# Nanobody mutations at a helical site on a bacterial dehydratase

A single tryptophan lies among the aliphatic, polar and charged side chains of a largely helical site on 4a-hydroxytetrahydrobiopterin dehydratase from Alicyclobacillus. This site was the target of a 115-residue nanobody (VHH). All structures and effects on binding described here were predicted by computation, and none was measured.

Target sequence: MDTPVIEEVLQEWLQEHRDWSRQDKRIRKRFRFKTFPESIQFVNQVAEIAEEHNHHPFIQIDFRVVTLELTSWHARGITVLDLQLADKYDALVED

Starting nanobody: QVQLQESGGGLVQAGGSLRLSCAASGSISSSNTVTWYRQAPGKQREWVATMLRGGITVYASSVEGRFTLSRDNAKNTVYLQMNSLKPEDTAVYYCNLFSGGSDYWGQGTQVTVSS

Predicted complex (target, then binder):
Amino acid sequence: MDTPVIEEVLQEWLQEHRDWSRQDKRIRKRFRFKTFPESIQFVNQVAEIAEEHNHHPFIQIDFRVVTLELTSWHARGITVLDLQLADKYDALVED
Amino acid sequence: QVQLQESGGGLVQAGGSLRLSCAASGSISSSNTVTWYRQAPGKQREWVATMLRGGITVYASSVEGRFTLSRDNAKNTVYLQMNSLKPEDTAVYYCNLFSGGSDYWGQGTQVTVSS
């Protein structure tokens, strides 16, 4: 497992991904849906991606809002894998 | 549907250089993520380098300073310049493109570094 991305890389990434924010060693985004079943469907899709990569986000479900937080425990920070997975999760709701 | 073809692999002496190419049949843009992986015999596939959305490049610690990613959008090609090659860089190198919500993989190109 590789190391956390350097701070400059993380800040550049966040500029390109304005809906994601950084909290300490985690990146975080809230996904809003029109119905509760849609939010659950999204969570199931997230679960499939997480299982495929053996790398799992924190998932919080508040009715029609799903919050994802990503970090790499072994690296003690945010790695390229976290950023790649964030892009995959965004793709689930993009056009 | 995008098809990827890696090329540029071969046999090189330690300390030498190679440039790998990952050519796509469709458009590659700054909104796409391109990743190089490698796999040596009997080992698990290892992450090498990624060009993230926006053109941000990140490298595995084992290759940082020696390998450089670049892109030619007119040719829909991403390059991995590999300098100061070591025998432990010997592997099949794979290119991955994430585009339109899907992963696309090439078939790989062999890199062999002799001592």

Residues are numbered sequentially along each chain, not by an antibody scheme. Each round mutated the best design so far, called the parent, and was compared with it.

In the starting model, binder Thr33 (CDR1) hydrogen-bonded to target Asp87, while Thr35 (CDR1) and Thr50 (CDR2) hydrogen-bonded to target Gln84. The binder's framework Trp47 and CDR2 residues Leu52, Ile56 and Val58 packed against a patch that included target Trp13, Val80 and Leu83. Binder Arg53 (CDR2) and Asp103 (CDR3) formed salt bridges with target Glu94 and Lys88, respectively.

## Round 1: F98L

Per the model, F98L in CDR3 probably lowered affinity for the target. Binder Phe98 had packed against target Asp87, Lys88 and Ala91. Leucine lost Ala91, although binder Leu52 gained contact with target Gln84. The smaller side chain apparently covered this stretch of helix less well than the flat ring. Phe98 was retained.

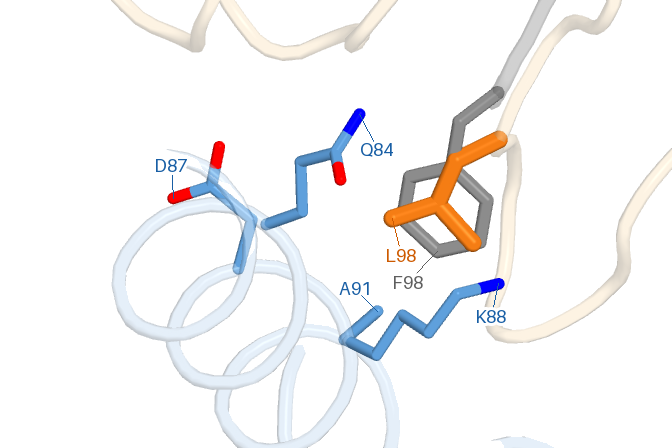
F98L near target Gln84, Asp87, Lys88 and Ala91, with the old side chain in gray, the new one in orange and target residues in blue. Here and below, any dashes link polar atoms that lie close in one sampled model; the description keeps to bonds found in a majority of the models.

## Round 2: T35W + F98L

When T35W + F98L was modeled, the complex was severely destabilized, and no reliable binding pose emerged. Tryptophan replaced the small CDR1 threonine that had hydrogen-bonded to target Gln84. Since F98L alone had still yielded a pose, the bulky indole probably added to the damage. The pair was discarded.

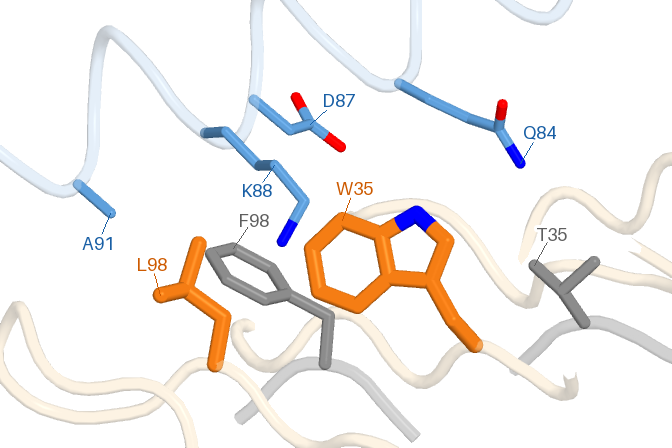
T35W + F98L near target Gln84, Asp87, Lys88 and Ala91.

## Round 3: F98Y + D103S

The F98Y + D103S variant was predicted to bind far less strongly than the parent and could not be placed with confidence. Tyrosine added a hydroxyl to the ring that had packed on the target helix, and serine removed the charge paired with target Lys88. Either could have been responsible, and neither was kept.

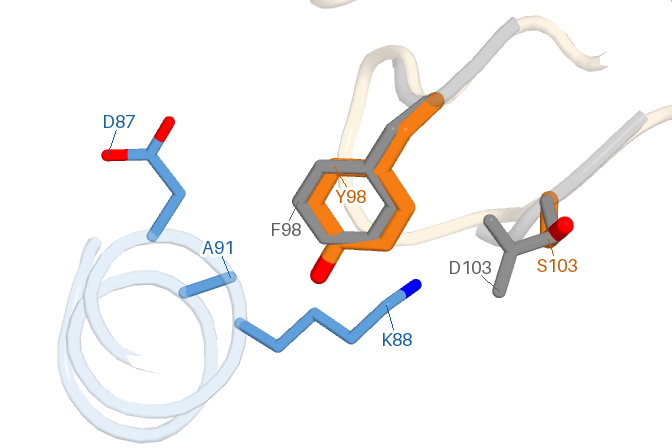
F98Y + D103S, laid onto the parent's pose, near target Asp87, Lys88 and Ala91.

## Round 4: Y59F + D103G

Y59F + D103G probably reduced affinity sharply, according to the model, which left the binding orientation uncertain. Binder Tyr59 in CDR2 had made no consistent target contact. Loss of the salt bridge from Asp103 to target Lys88 was therefore the likelier cause, although the mutations were not separated. The parent was unchanged.

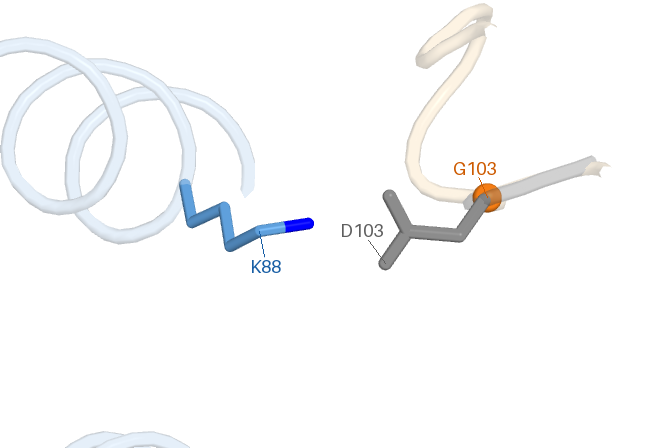
D103G, laid onto the parent's pose, near target Lys88.

## Round 5: G101V

Modeling G101V in CDR3 gave a less stable complex. Binder Gly101 had only grazed target Ala91, whereas valine packed against target Leu92. This added contact did not explain the decline, though a β-branched residue may have suited the loop backbone poorly. The mutation was dropped.

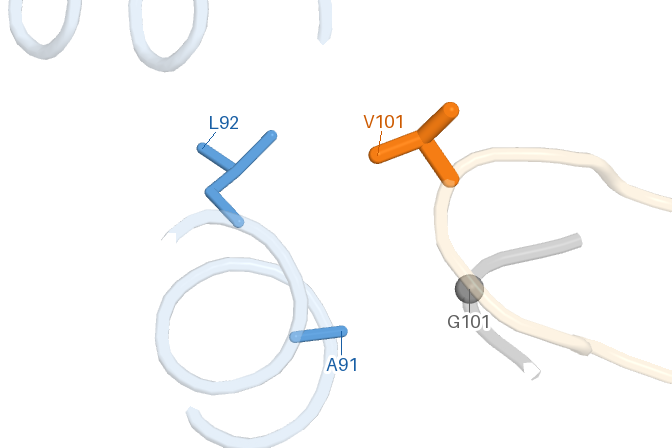
G101V near target Ala91 and Leu92.

## Round 6: T33L + G101R

The T33L + G101R variant was expected to bind more strongly than the parent. Binder Leu33 gave up the hydrogen bond to target Asp87 and packed against Gln84 and Lys88. Binder Arg101 packed on target Leu92 and hydrogen-bonded to its backbone.

Elsewhere, binder Leu52 gained target Trp13 and Gln84, and the backbone of binder Arg53 bonded to target Asp87. Binder Thr50 and Ile56 lost target Val80 and Val9, respectively. The interface had apparently shifted, and neither mutation could be credited alone. This variant became the parent.

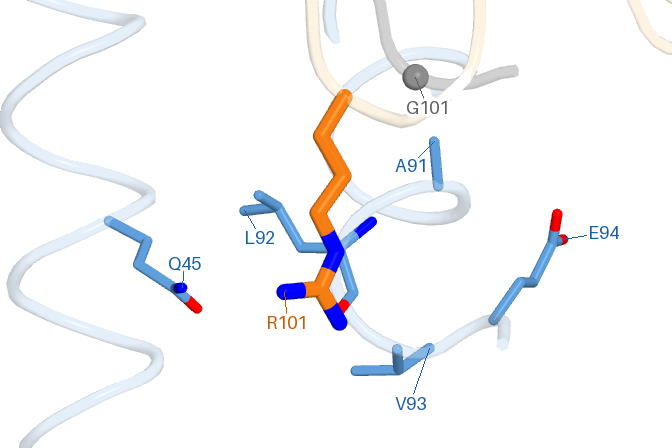
G101R near target Gln45, Ala91, Leu92, Val93 and Glu94.

## Round 7: L33N + F98W

Per the model, L33N + F98W likely weakened binding. Binder Asn33 traded packing on target Gln84 and Lys88 for a hydrogen bond to Asp87. Binder Trp98 kept target Lys88 and reached His53 and Gln84, but lost Ala91. Binder Thr50 and Arg53 gained some packing, yet hydrogen bonds from binder Thr50, Arg53 and Arg101 were lost, suggesting a poorer overall fit. Both mutations were rejected.

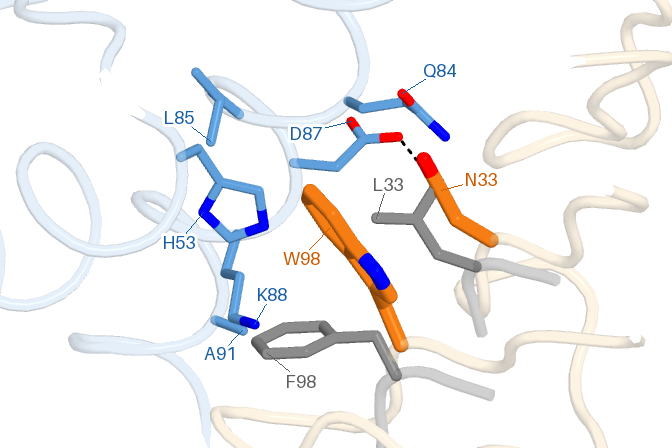
L33N + F98W near target His53, Gln84, Leu85, Asp87, Lys88 and Ala91.

## Round 8: L52H + R53W

When L52H + R53W was modeled in CDR2, the complex was greatly destabilized and had no well-defined pose. Binder Leu52 had packed on target Trp13, Leu83 and Gln84, and binder Arg53 had engaged target Asp87 and Glu94. A polar ring on a largely hydrophobic patch and a lost positive charge beside acidic residues were both plausible causes. The parent was retained.

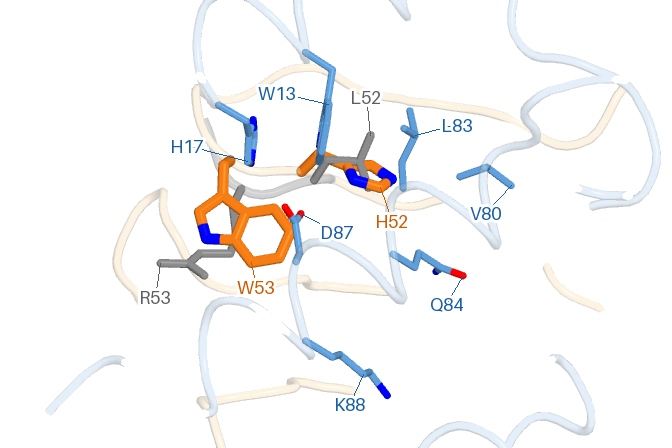
L52H + R53W, laid onto the parent's pose, near target Trp13, His17, Val80, Leu83, Gln84, Asp87 and Lys88.

## Round 9: D103E

The D103E variant was predicted to bind about as strongly as the parent. Like aspartate, glutamate formed a salt bridge with target Lys88 while lying near the like-charged target Glu52. The position apparently tolerated extra length when the charge was preserved. Asp103 stayed.

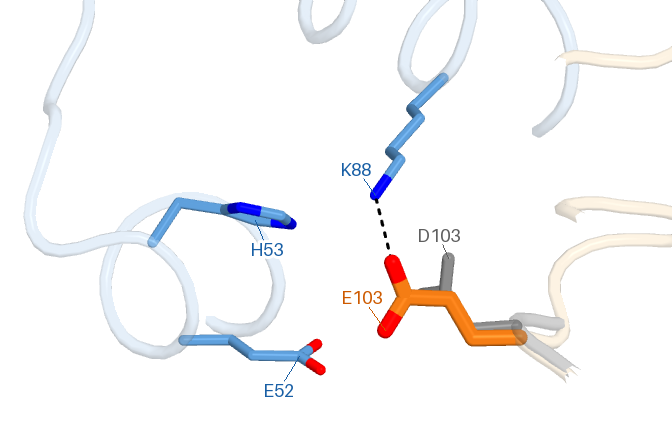
D103E near target Glu52, His53 and Lys88.

## Round 10: F98Y + D103M

The model indicated that F98Y + D103M probably caused a large loss of affinity, and it gave no dependable pose. Methionine removed the charge near target Glu52 but could not form a salt bridge with Lys88. Tyrosine again altered the ring that had packed on target Lys88 and Ala91, so the two effects remained entangled. The pair was not kept.

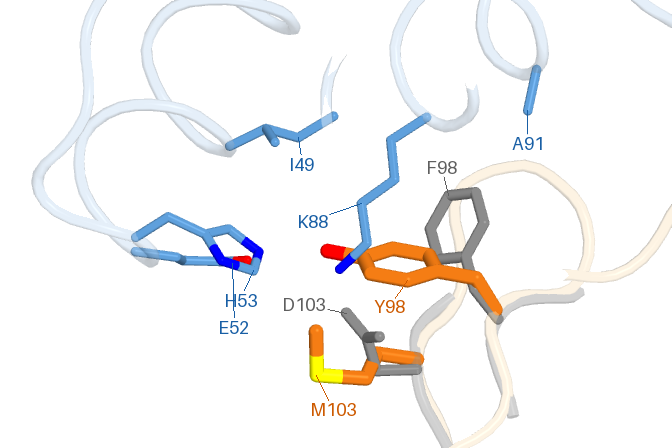
F98Y + D103M, laid onto the parent's pose, near target Ile49, Glu52, His53, Lys88 and Ala91.

## Round 11: L33Q + T50Q

With L33Q + T50Q, the modeled complex was much less stable. Binder Gln33 packed on target Gln84 and Asp87 and hydrogen-bonded to Asp87 and the Gln84 backbone, but lost Lys88. Binder Gln50 still packed on target Gln84, yet the hydrogen bonds to that residue from binder positions 50 and 35 disappeared. The new bonds apparently did not compensate for those lost, and the variant was discarded.

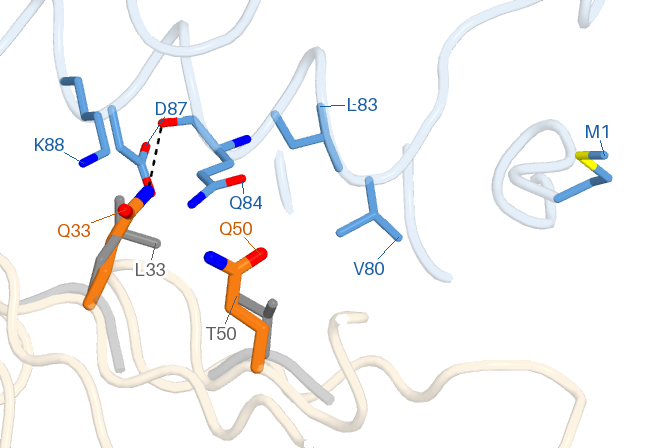
L33Q + T50Q near target Met1, Val80, Leu83, Gln84, Asp87 and Lys88.

## Round 12: R53N + F98L

The R53N + F98L variant was expected to bind far more weakly than the parent, and its position on the target was unresolved. Short, neutral asparagine could not reproduce the salt bridge from binder Arg53 to target Glu94. F98L had been unfavorable alone in the starting design, so both changes may have contributed. Neither was carried forward.

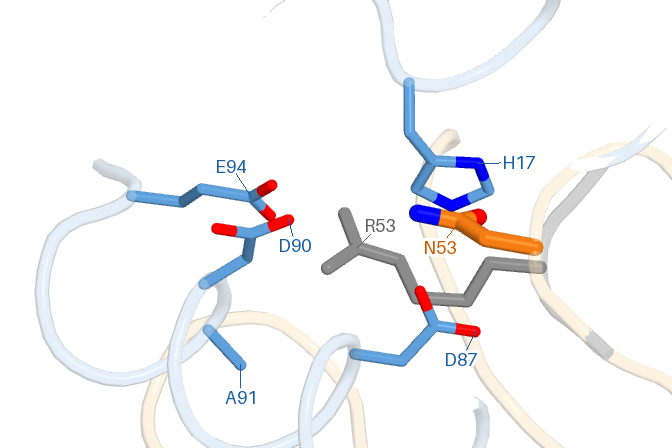
R53N near target His17, Asp87, Asp90, Ala91 and Glu94.

## Round 13: T35I + V58E

Per the model, T35I + V58E probably lowered affinity substantially. Binder Ile35 packed on target Gln84 but lacked the hydroxyl that had bonded to it. Binder Glu58 in CDR2 kept contact with target Val80, placing a charged side chain against a nonpolar one. Both looked like chemical mismatches, though their shares were unknown. The parent stood.

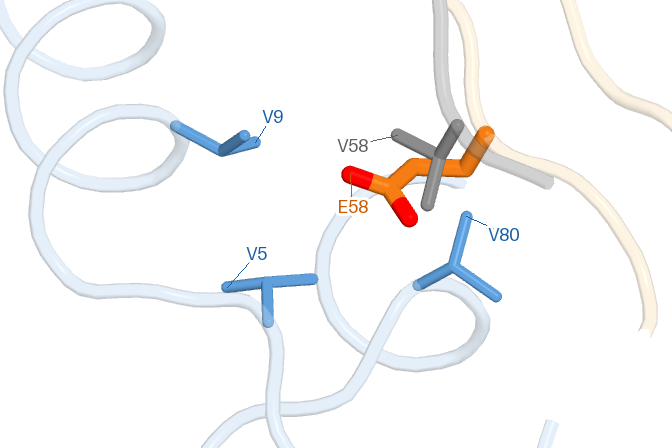
V58E near target Val5, Val9 and Val80.

## Round 14: S30D + R101L

When S30D + R101L was modeled, the complex was stabilized. Binder Leu101 gave up arginine's backbone hydrogen bond but packed on both Ala91 and Leu92 of the target, and binder Ile56 gained target Glu16. Leucine may have covered this nonpolar spot better than the shorter valine of round 5. Binder position 30 in CDR1 made no persistent contact before or after, but an indirect effect could not be excluded. Both mutations entered the parent.

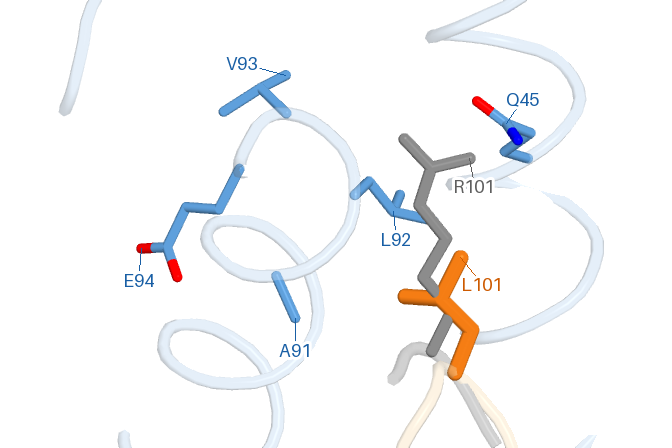
R101L near target Gln45, Ala91, Leu92, Val93 and Glu94.

## Round 15: L33S

The L33S variant was predicted to bind much less strongly than the parent. In that parent, binder Leu33 packed on target Gln84, Asp87 and Lys88, whereas serine only hydrogen-bonded to Gln84. Binder Thr50 lost target Gln84 and binder Leu52 lost target Trp13, despite new CDR3 contacts with target His53, Gln84 and Lys88. This single mutation suggested that leucine's bulk helped seat CDR2 as well. Leu33 was retained.

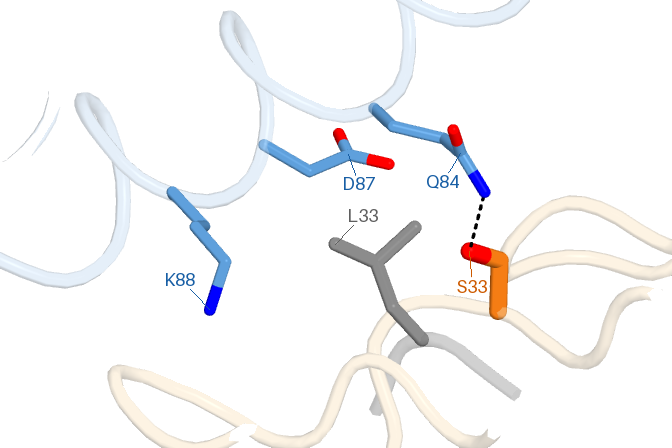
L33S near target Gln84, Asp87 and Lys88.

## Round 16: S31R

According to the model, S31R in CDR1 probably boosted affinity. Binder Ser31 had made no lasting contact, whereas arginine formed a salt bridge with target Glu94. The long, positive side chain apparently exploited a carboxylate beyond serine's reach. The mutation was kept.

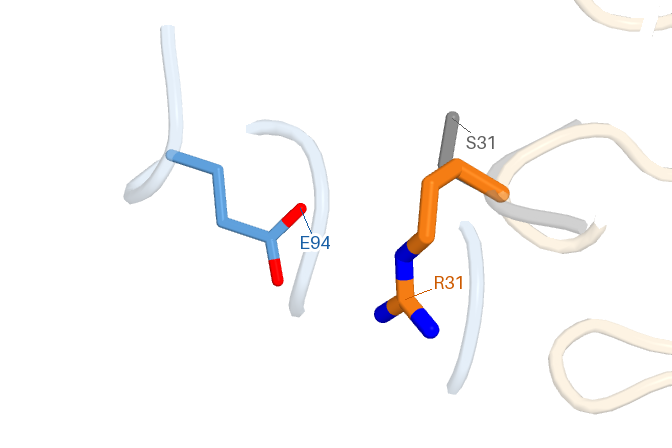
S31R near target Glu94.

## Final design and site preferences

The best design carried S30D + S31R + T33L + G101L. It had a confidently modeled interface and was predicted to bind far more strongly than the starting nanobody.

Final nanobody: QVQLQESGGGLVQAGGSLRLSCAASGSISDRNLVTWYRQAPGKQREWVATMLRGGITVYASSVEGRFTLSRDNAKNTVYLQMNSLKPEDTAVYYCNLFSGLSDYWGQGTQVTVSS

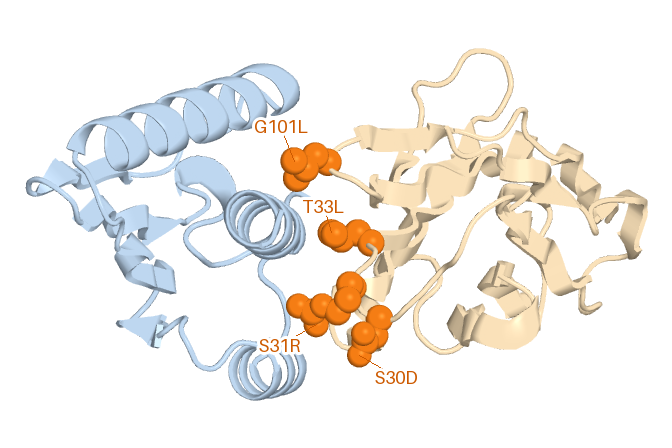
The final complex, with the target in pale blue, the binder in pale orange and side chains that differ from the start as orange spheres.

The predictions favored nonpolar coverage of the target helix running from Gln84 to Leu92. Binder Leu33 lay on target Gln84 and Asp87, Phe98 on Lys88 and Ala91, and Leu101 on Ala91 and Leu92. Binder Trp47, Leu52, Ile56 and Val58 covered the adjoining patch around target Trp13, Val80 and Leu83.

Around this packing, the favored designs kept small hydroxyl side chains at binder positions 35 and 50 to bond with target Gln84. Arginines at 31 and 53 paired with target Glu94, and Arg53 also engaged Asp87. Either aspartate or glutamate at 103 paired with target Lys88.

Single mutations argued against serine at binder position 33, leucine at 98 and valine at 101. Paired mutations, which were less conclusive, argued against neutralizing 53 or 103, enlarging 35 or 50, placing tyrosine or tryptophan at 98, and introducing polar or charged groups at 52 or 58. New contacts did not by themselves improve predicted binding, and the favored designs combined added packing or charge pairing with intact anchors on target Gln84, Lys88 and Glu94.